# Changing a minibinder against dual specificity protein phosphatase 15

Target, dual specificity protein phosphatase 15: MGLGMCKILPGLYVGSYRDVHDNNQLKKNGITHILAVHDNSRPLHDHMVYKCIECMDTPQQDISQHFRECINFIHRSRINDGSVLVHCLAGVSRSVTIVLAYLITVTDMKWEDALKAVRASRTQANPNLGFRRQLQIYTETMLAETKKELRESYPDYEPTNDSKELDILLEKGKNMKQYMDDDDRVFTFPIDAYKND

Starting binder: NEAERLYNLLQTAVNGGGEVERIFQEEPNGAEKAKALARERVEQVIKEYGLSPEQTRLARRFLRFMLQIFDDAADDDDQ

A model of the two together, with the target as the first chain:
């Protein structure tokens, strides 16, 4: 479970508080940008480009208010040949949610499939139920506008390679047993809740 | 639904206010202290809300997952 930071796309990694302190991994993966999404976050490395987001891992926390600024931070890094580590305490919920918002903004993948793809690289990925709801609301209300703004800001970006990489991960994820699928009723809560609506 | 409300309650009880995570980051032996507080908060939910046996099982599964998260984040294993 603590195997280090996980690559999602070229230049995009998700990880934990331990990973951001692992200088060997940071160097090995060429990390130049760090997006810290947790309470009391502050820059830990003087030579890195940092963005720090105060965010609790609770269903009531409004994480979606940060989606646009985080998406731009990630995209700017990747387009300028940088590599970004997006992390929180465990690399399970907050950082994963931000990465999912990014992935669905730069590709056409739905957030549910994007989560399956992320799990192929990081099996413990599990946004809390409030964050999942916020990803759905973002999809319904802000995604199209955010995609347009991102395309206007970065007109040379072409999503074909990223879409191909995510499709490969998604296929891997479909062939893997989920770490918590058989033993964790929490994983199935959102599906059951929506069935009653 | 009731399962969703339990999950939200447990997340809020452990992570609300940021104290568990602050202890983990800032205090000596912070991982063990954070785990002890997380356990205390989950057990308090079980007691105060009079959870059924099935709800208690879910709450303790949630706790086990949270304790594993803190172990993994703090793991100073064999290099």
């Amino acid at each position: 479970m603590g195997l280090g930071m996980c690559k999602i796309l070229p230049g995009l990694y998700v990880g934990s508080y331990r990973d951001v302190h692992d200088n060997n991994q940071l160097k090995k993966n060429g990390i130049t940008h760090i997006l810290a999404v947790h309470d009391n976050s502050r820059p830990l490395h003087d030579h890195m480009v940092y963005k720090c987001i105060e965010c609790m891992d609770t269903p009531q926390q409004d994480i979606s208010q940060h989606f646009r600024e985080c998406i731009n931070f990630i995209h700017r890094s990747r387009i300028n040949d940088g590599s970004v580590l997006v992390h929180c305490l465990a690399g399970v919920s907050r950082s994963v949610t931000i990465v999912l918002a990014y992935l669905i903004t730069v590709t056409d993948m739905k957030w549910e499939d994007a989560l399956k793809a992320v799990r192929a690289s990081r099996t413990q990925a599990n946004p809390n139920l409030g964050f999942r709801r916020q990803l759905q609301i973002y999809t319904e209300t802000m995604l199209a506008e955010t995609k347009k703004e991102l395309r206007e800001s970065y007109p040379d970006y072409e999503p074909t390679n990223d879409s191909k990489e995510l499709d490969i991960l998604l296929e891997k994820g479909k062939n893997m047993k989920q770490y918590m699928d058989d033993d964790d009723r929490v994983f199935t809560f959102p599906i059951d809740a929506y069935k009653n609506d | 639904n009731e399962a969703e409300r339990l999950y939200n309650l447990l997340q809020t009880a452990v992570n609300g206010g940021g104290e568990v995570e602050r202890i983990f980051q800032e205090e000596p032996n912070g991982a063990e202290k954070a785990k002890a507080l997380a356990r205390e908060r989950v057990e308090q939910v079980i007691k105060e809300y009079g959870l059924s046996p099935e709800q208690t099982r879910l709450a303790r599964r949630f706790l086990r997952f949270m304790l594993q998260i803190f172990d993994d984040a703090a793991d100073d294993d064999d290099q």

Every structure and binding outcome here comes from prediction, and none from measurement.

## Step 1: E4R + Y7L + R61H

With E4R + Y7L + R61H, predicted affinity decreases from the starting design. Originally, binder E4 in helix 1 forms a salt bridge with target R133, binder Y7 lies against target N128, L129 and F189, and binder R61 in helix 4 hydrogen-bonds to the backbone of target D183. The variant has no reliable placement. Repulsion from target R133 may contribute, but no change is isolated.

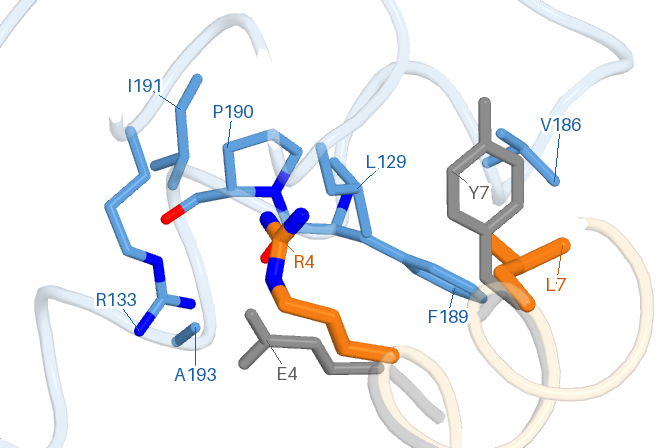
E4R + Y7L overlaid on the earlier pose near target L129, R133 and F189, with old side chains gray, new ones orange and target residues blue. Only one of the repeated predictions is pictured each time, with dashes for its possible hydrogen bonds; a bond that most other predictions lack is treated as absent in the text.

## Step 2: Y7I + F65V + D77E

Y7I + F65V + D77E greatly underperforms the starting design in silico. Binder F65 in helix 4 originally only grazes target V92, and binder loop residue D77 makes no lasting contact. Losing the Y7 ring is thus a plausible cause, though the new complex is too uncertain to confirm it.

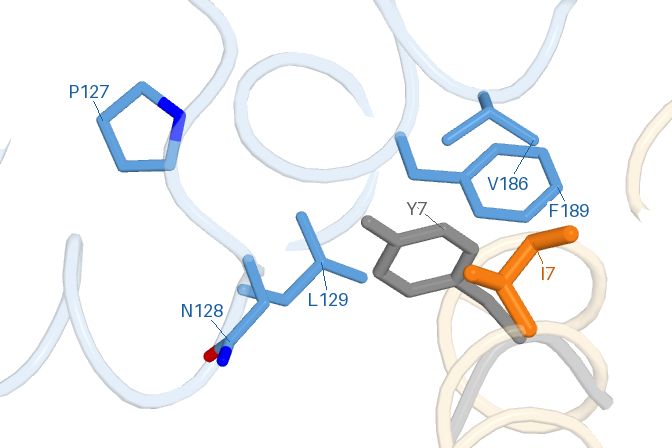
Y7I overlaid on the earlier pose near target N128, L129 and F189.

## Step 3: N8H + L58E + A73W

N8H + L58E + A73W sharply reduces predicted binding. Beforehand, binder N8 in helix 1 rests on target P59, while binder L58 and A73 in helix 4 respectively brush target F189 and sit against target L89. No dependable pose emerges; tryptophan's bulk or a charge beside an aromatic ring could be responsible.

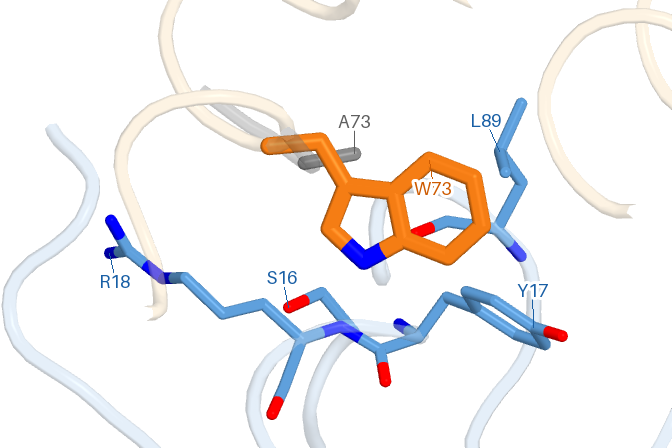
A73W overlaid on the earlier pose near target Y17, R18 and L89.

## Step 4: Q68E

Predicted affinity decreases with Q68E. The binder's helix 4 glutamine lies against target M1, whereas the variant cannot be placed with certainty. A neutral amide may suit that methionine better than a charge does.

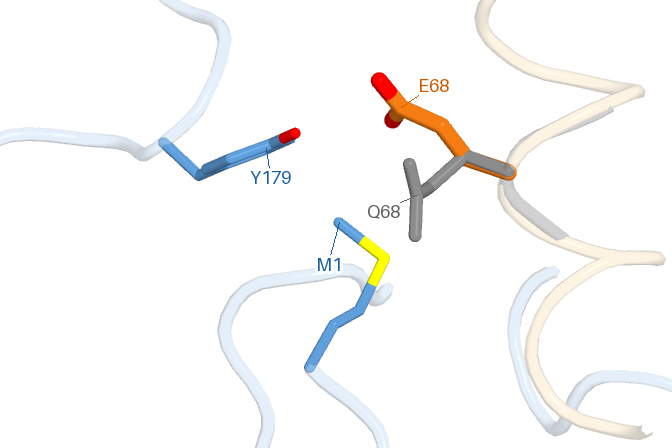
Q68E overlaid on the earlier pose near target M1 and Y179.

## Step 5: Q11E

Q11E brings a large decrease in predicted affinity. Binder Q11 in helix 1 leans on target P59, and the variant finds no clear binding position. Glutamate has nearly the same shape, which suggests that its charge is unwelcome near target D57 in this arrangement.

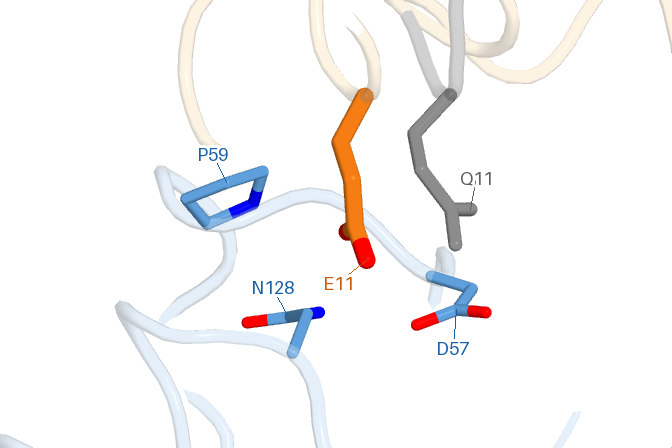
Q11E with target D57, P59 and N128.

## Step 6: N15H

N15H improves predicted binding and becomes the running best. The binder's helix 1 asparagine touches target D57 and hydrogen-bonds to its backbone; histidine keeps only the packing. Meanwhile, binder Q11 gains hydrogen bonds to the backbone and side chain of target D57, plus contact with target N128. The benefit may therefore come through a neighbor.

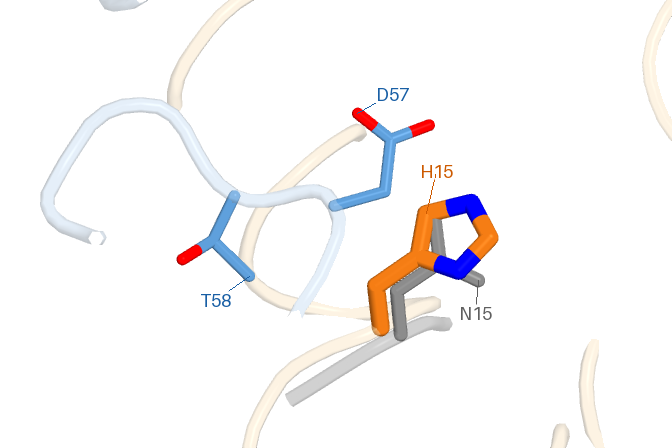
N15H with target D57 and T58.

## Step 7: M66K

M66K outperforms the running best in silico and is carried forward. Neither side chain at this helix 4 position steadily touches the target, and binder Q11 and I69 lose contact with target N128 and V92, respectively. The contacts do not explain the gain.

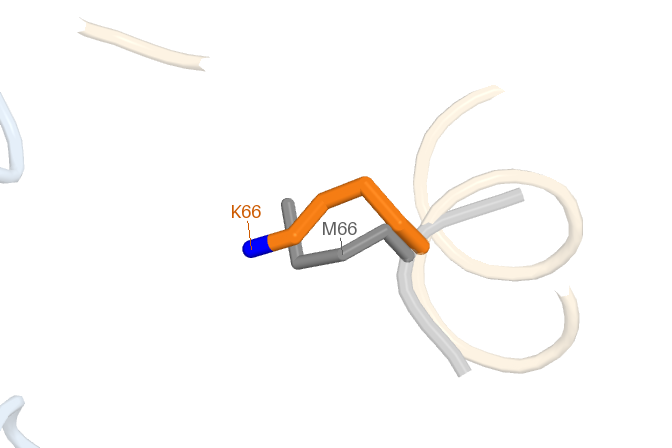
M66K, with no target residue near enough to draw.

## Step 8: Q11D

With Q11D, predicted binding is greatly reduced. The change removes the binder amide that hydrogen-bonds to target D57 and rests on target P59, leaving no trustworthy pose. Aspartate is shorter, negative and unable to donate those bonds, so it probably fits this arrangement poorly.

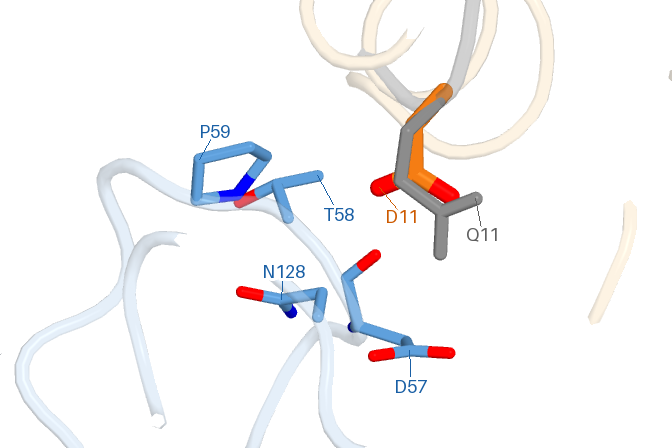
Q11D overlaid on the earlier pose near target D57, P59 and N128.

## Step 9: Q25I

Q25I leaves predicted binding essentially unchanged and is not kept. Binder Q25 in helix 2 touches target Y17 and hydrogen-bonds to target H38 and the D39 backbone. Isoleucine instead nestles against target Y17 and L89. Binder F24 loses target Y17, while binder Q11 regains target N128. Nonpolar packing seems roughly to offset the lost bonds.

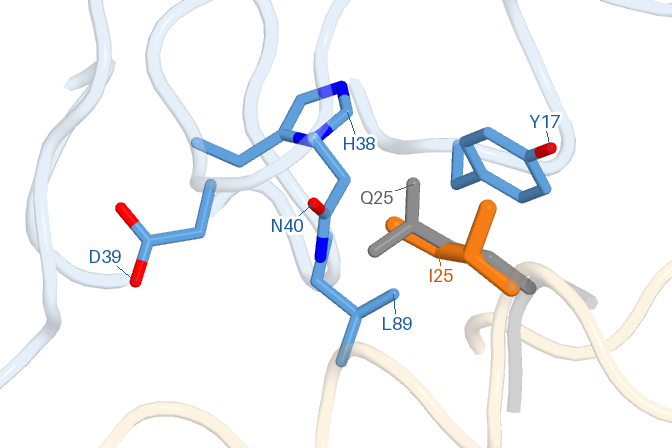
Q25I with target Y17, H38, D39 and L89.

## Step 10: G17L

Predicted affinity decreases steeply with G17L. In this binder loop, glycine and leucine alike only skim target M56, and binder Q25 loses its hydrogen bond to target H38. That hardly explains so large an effect; the loop may need glycine's backbone freedom.

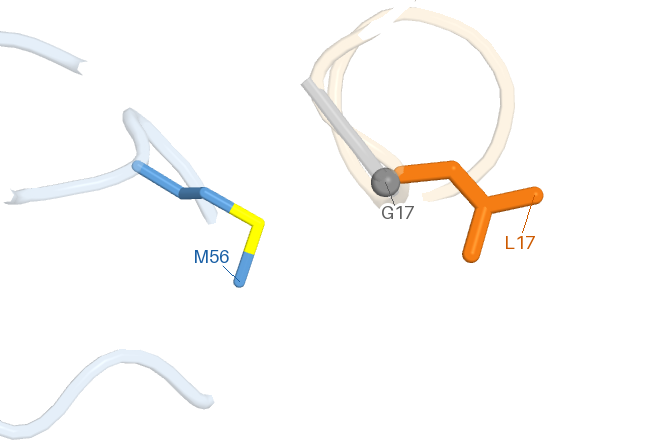
G17L with target M56.

## Step 11: Y7R + H15N + I69Q

Y7R + H15N + I69Q underperforms the running best in silico by a wide margin. The binder shifts, and its R7 finds no stable partner where Y7 touched target L129. Binder N15 recovers its hydrogen bond to the target D57 backbone, and binder Q69 in helix 4 keeps target A90 and adds V92. Binder K66 gains a salt bridge with target D57, while binder Q25 loses its bond to target H38. The losses apparently dominate, but no single change can be blamed.

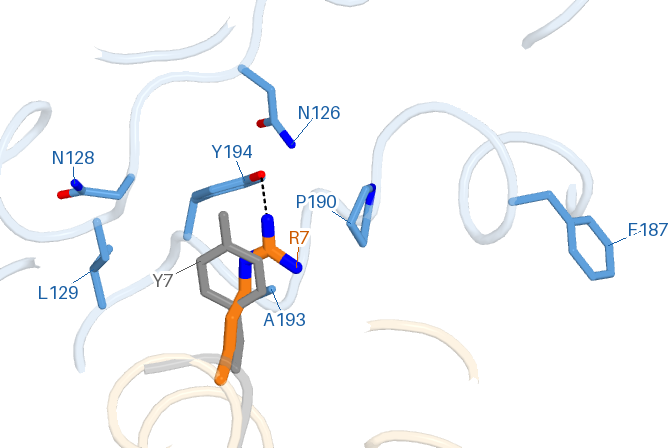
Y7R with target N126, L129 and F187.

## Step 12: F62I

F62I strongly reduces predicted binding. Binder F62 in helix 4 only grazes target F187, and isoleucine makes no persistent contact. So small a difference explains little; perhaps the ring supports the binder's own fold.

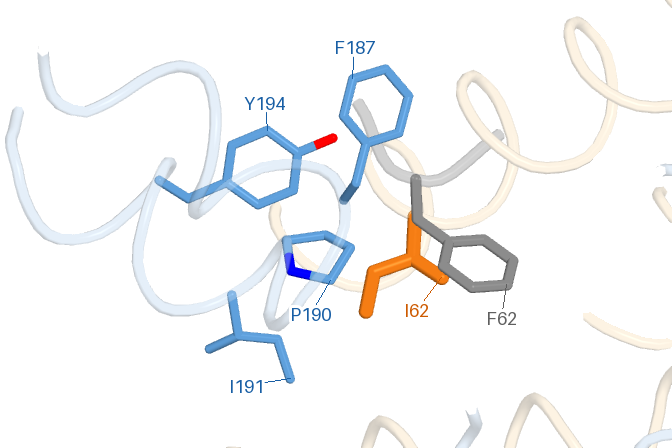
F62I with target F187, P190, I191 and Y194.

## Step 13: D75P

Predicted affinity increases with D75P, giving a new running best. The binder's loop aspartate touches target H21, whereas proline lies against both target Y17 and H21. Binder F62 and Q79 also gain contact with target F189 and H21, respectively. Proline may stiffen the loop while offering the aromatic rings a nonpolar surface.

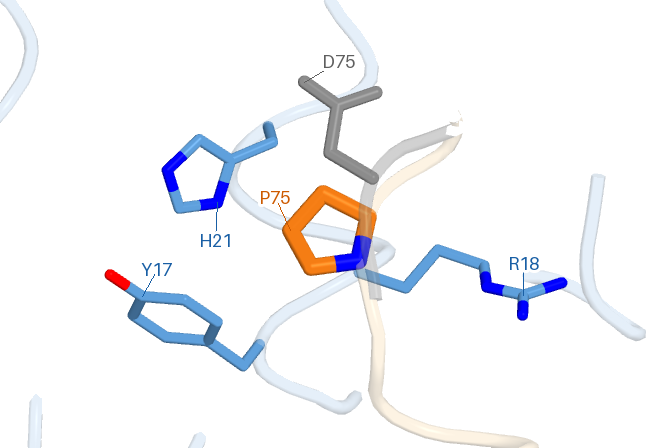
D75P with target Y17, R18 and H21.

## Step 14: Q11K

Q11K greatly decreases predicted affinity. Binder K11 still meets target P59 but replaces glutamine's hydrogen bonds to target D57 with a salt bridge. Binder F65 gains target F187, and binder Q79 loses target H21. An opposite charge seems a poor substitute here for an amide that engages both backbone and side chain.

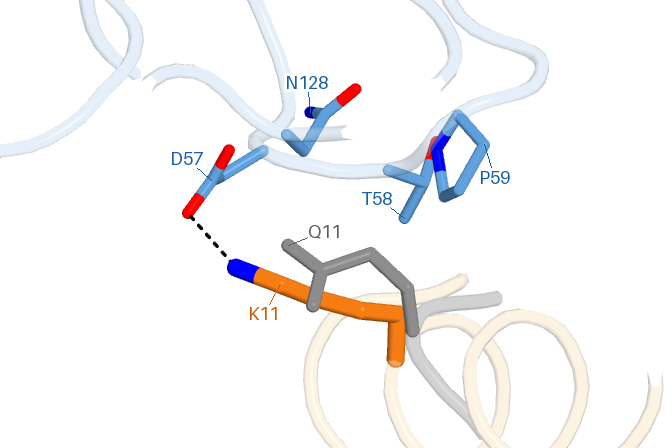
Q11K with target D57, P59 and N128.

## Step 15: Y7R + Q11D + I69Q

Y7R + Q11D + I69Q improves predicted binding and is kept. The binder repositions. Where its Y7 touched target N128 and L129, R7 hydrogen-bonds to target N126 and the backbones of P127 and V186. It also stretches along target L129, V186 and F187, despite the nearby positive charge of target R132.

Binder D11 only brushes the target, giving up the bonds to target D57, and binder Q69 reaches target V92 as well as A90. Binder A3 and E4 gain target V186, and binder L6 gains target F187, while binder R22, F62 and Q79 lose target N40, F189 and H21, respectively.

Anchoring through R7 may make the Q11 bonds dispensable, but no change earns the credit alone. The step 11 variant also has R7 and Q69, yet differs at binder positions 11, 15 and 75, so context appears decisive.

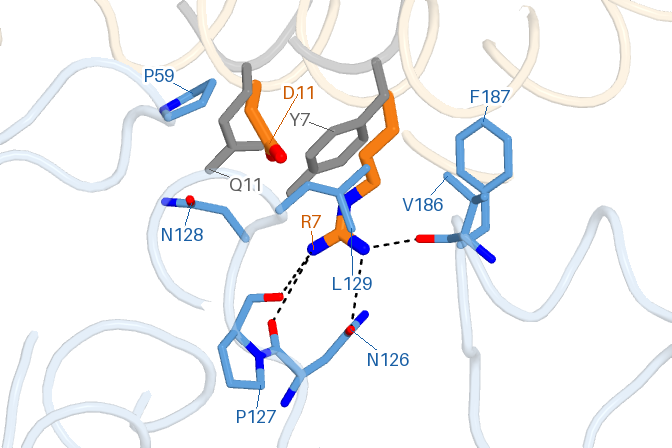
Y7R + Q11D with target P59, N126, P127, L129, V186 and F187.

## The resulting design

The overall best carries Y7R + Q11D + N15H + M66K + I69Q + D75P. It far outperforms the starting design in silico, and its interface is modelled with confidence.

Final binder: NEAERLRNLLDTAVHGGGEVERIFQEEPNGAEKAKALARERVEQVIKEYGLSPEQTRLARRFLRFKLQQFDDAAPDDDQ

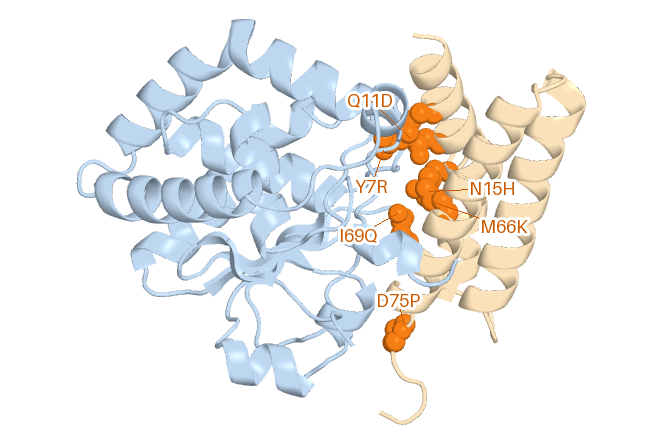
The whole final complex, with the target pale blue, the binder pale orange and side chains that differ from the start as orange spheres.

## What this target wants from a binder

The predictions favor nonpolar cover on two target patches. Binder L6, L10, L58, F62 and F65 cover the patch formed by target F187, F189 and Y194. Binder F24, F70, A73 and P75 cover the one formed by target Y17, H21 and L89. Complementary charges surround them: binder E21, R61, R64, K66 and D76 pair with target R94, D184, D197, D57 and R18, respectively.

In binder helix 1, the predictions favor histidine at 15 against target D57 and appear to treat positions 7 and 11 as linked. With Y7, glutamine at 11 does far better than glutamate, aspartate or lysine. The best design instead combines a hydrogen-bonding R7 with D11 and Q69. Binder position 25 accepts either glutamine or isoleucine.

The predictions disfavor leucine at binder position 17, isoleucine at 62 and glutamate at 68, as well as the tested combinations with leucine or isoleucine at 7. Each preference belongs to the sequence and pose in which it is tested, and may shift when they do.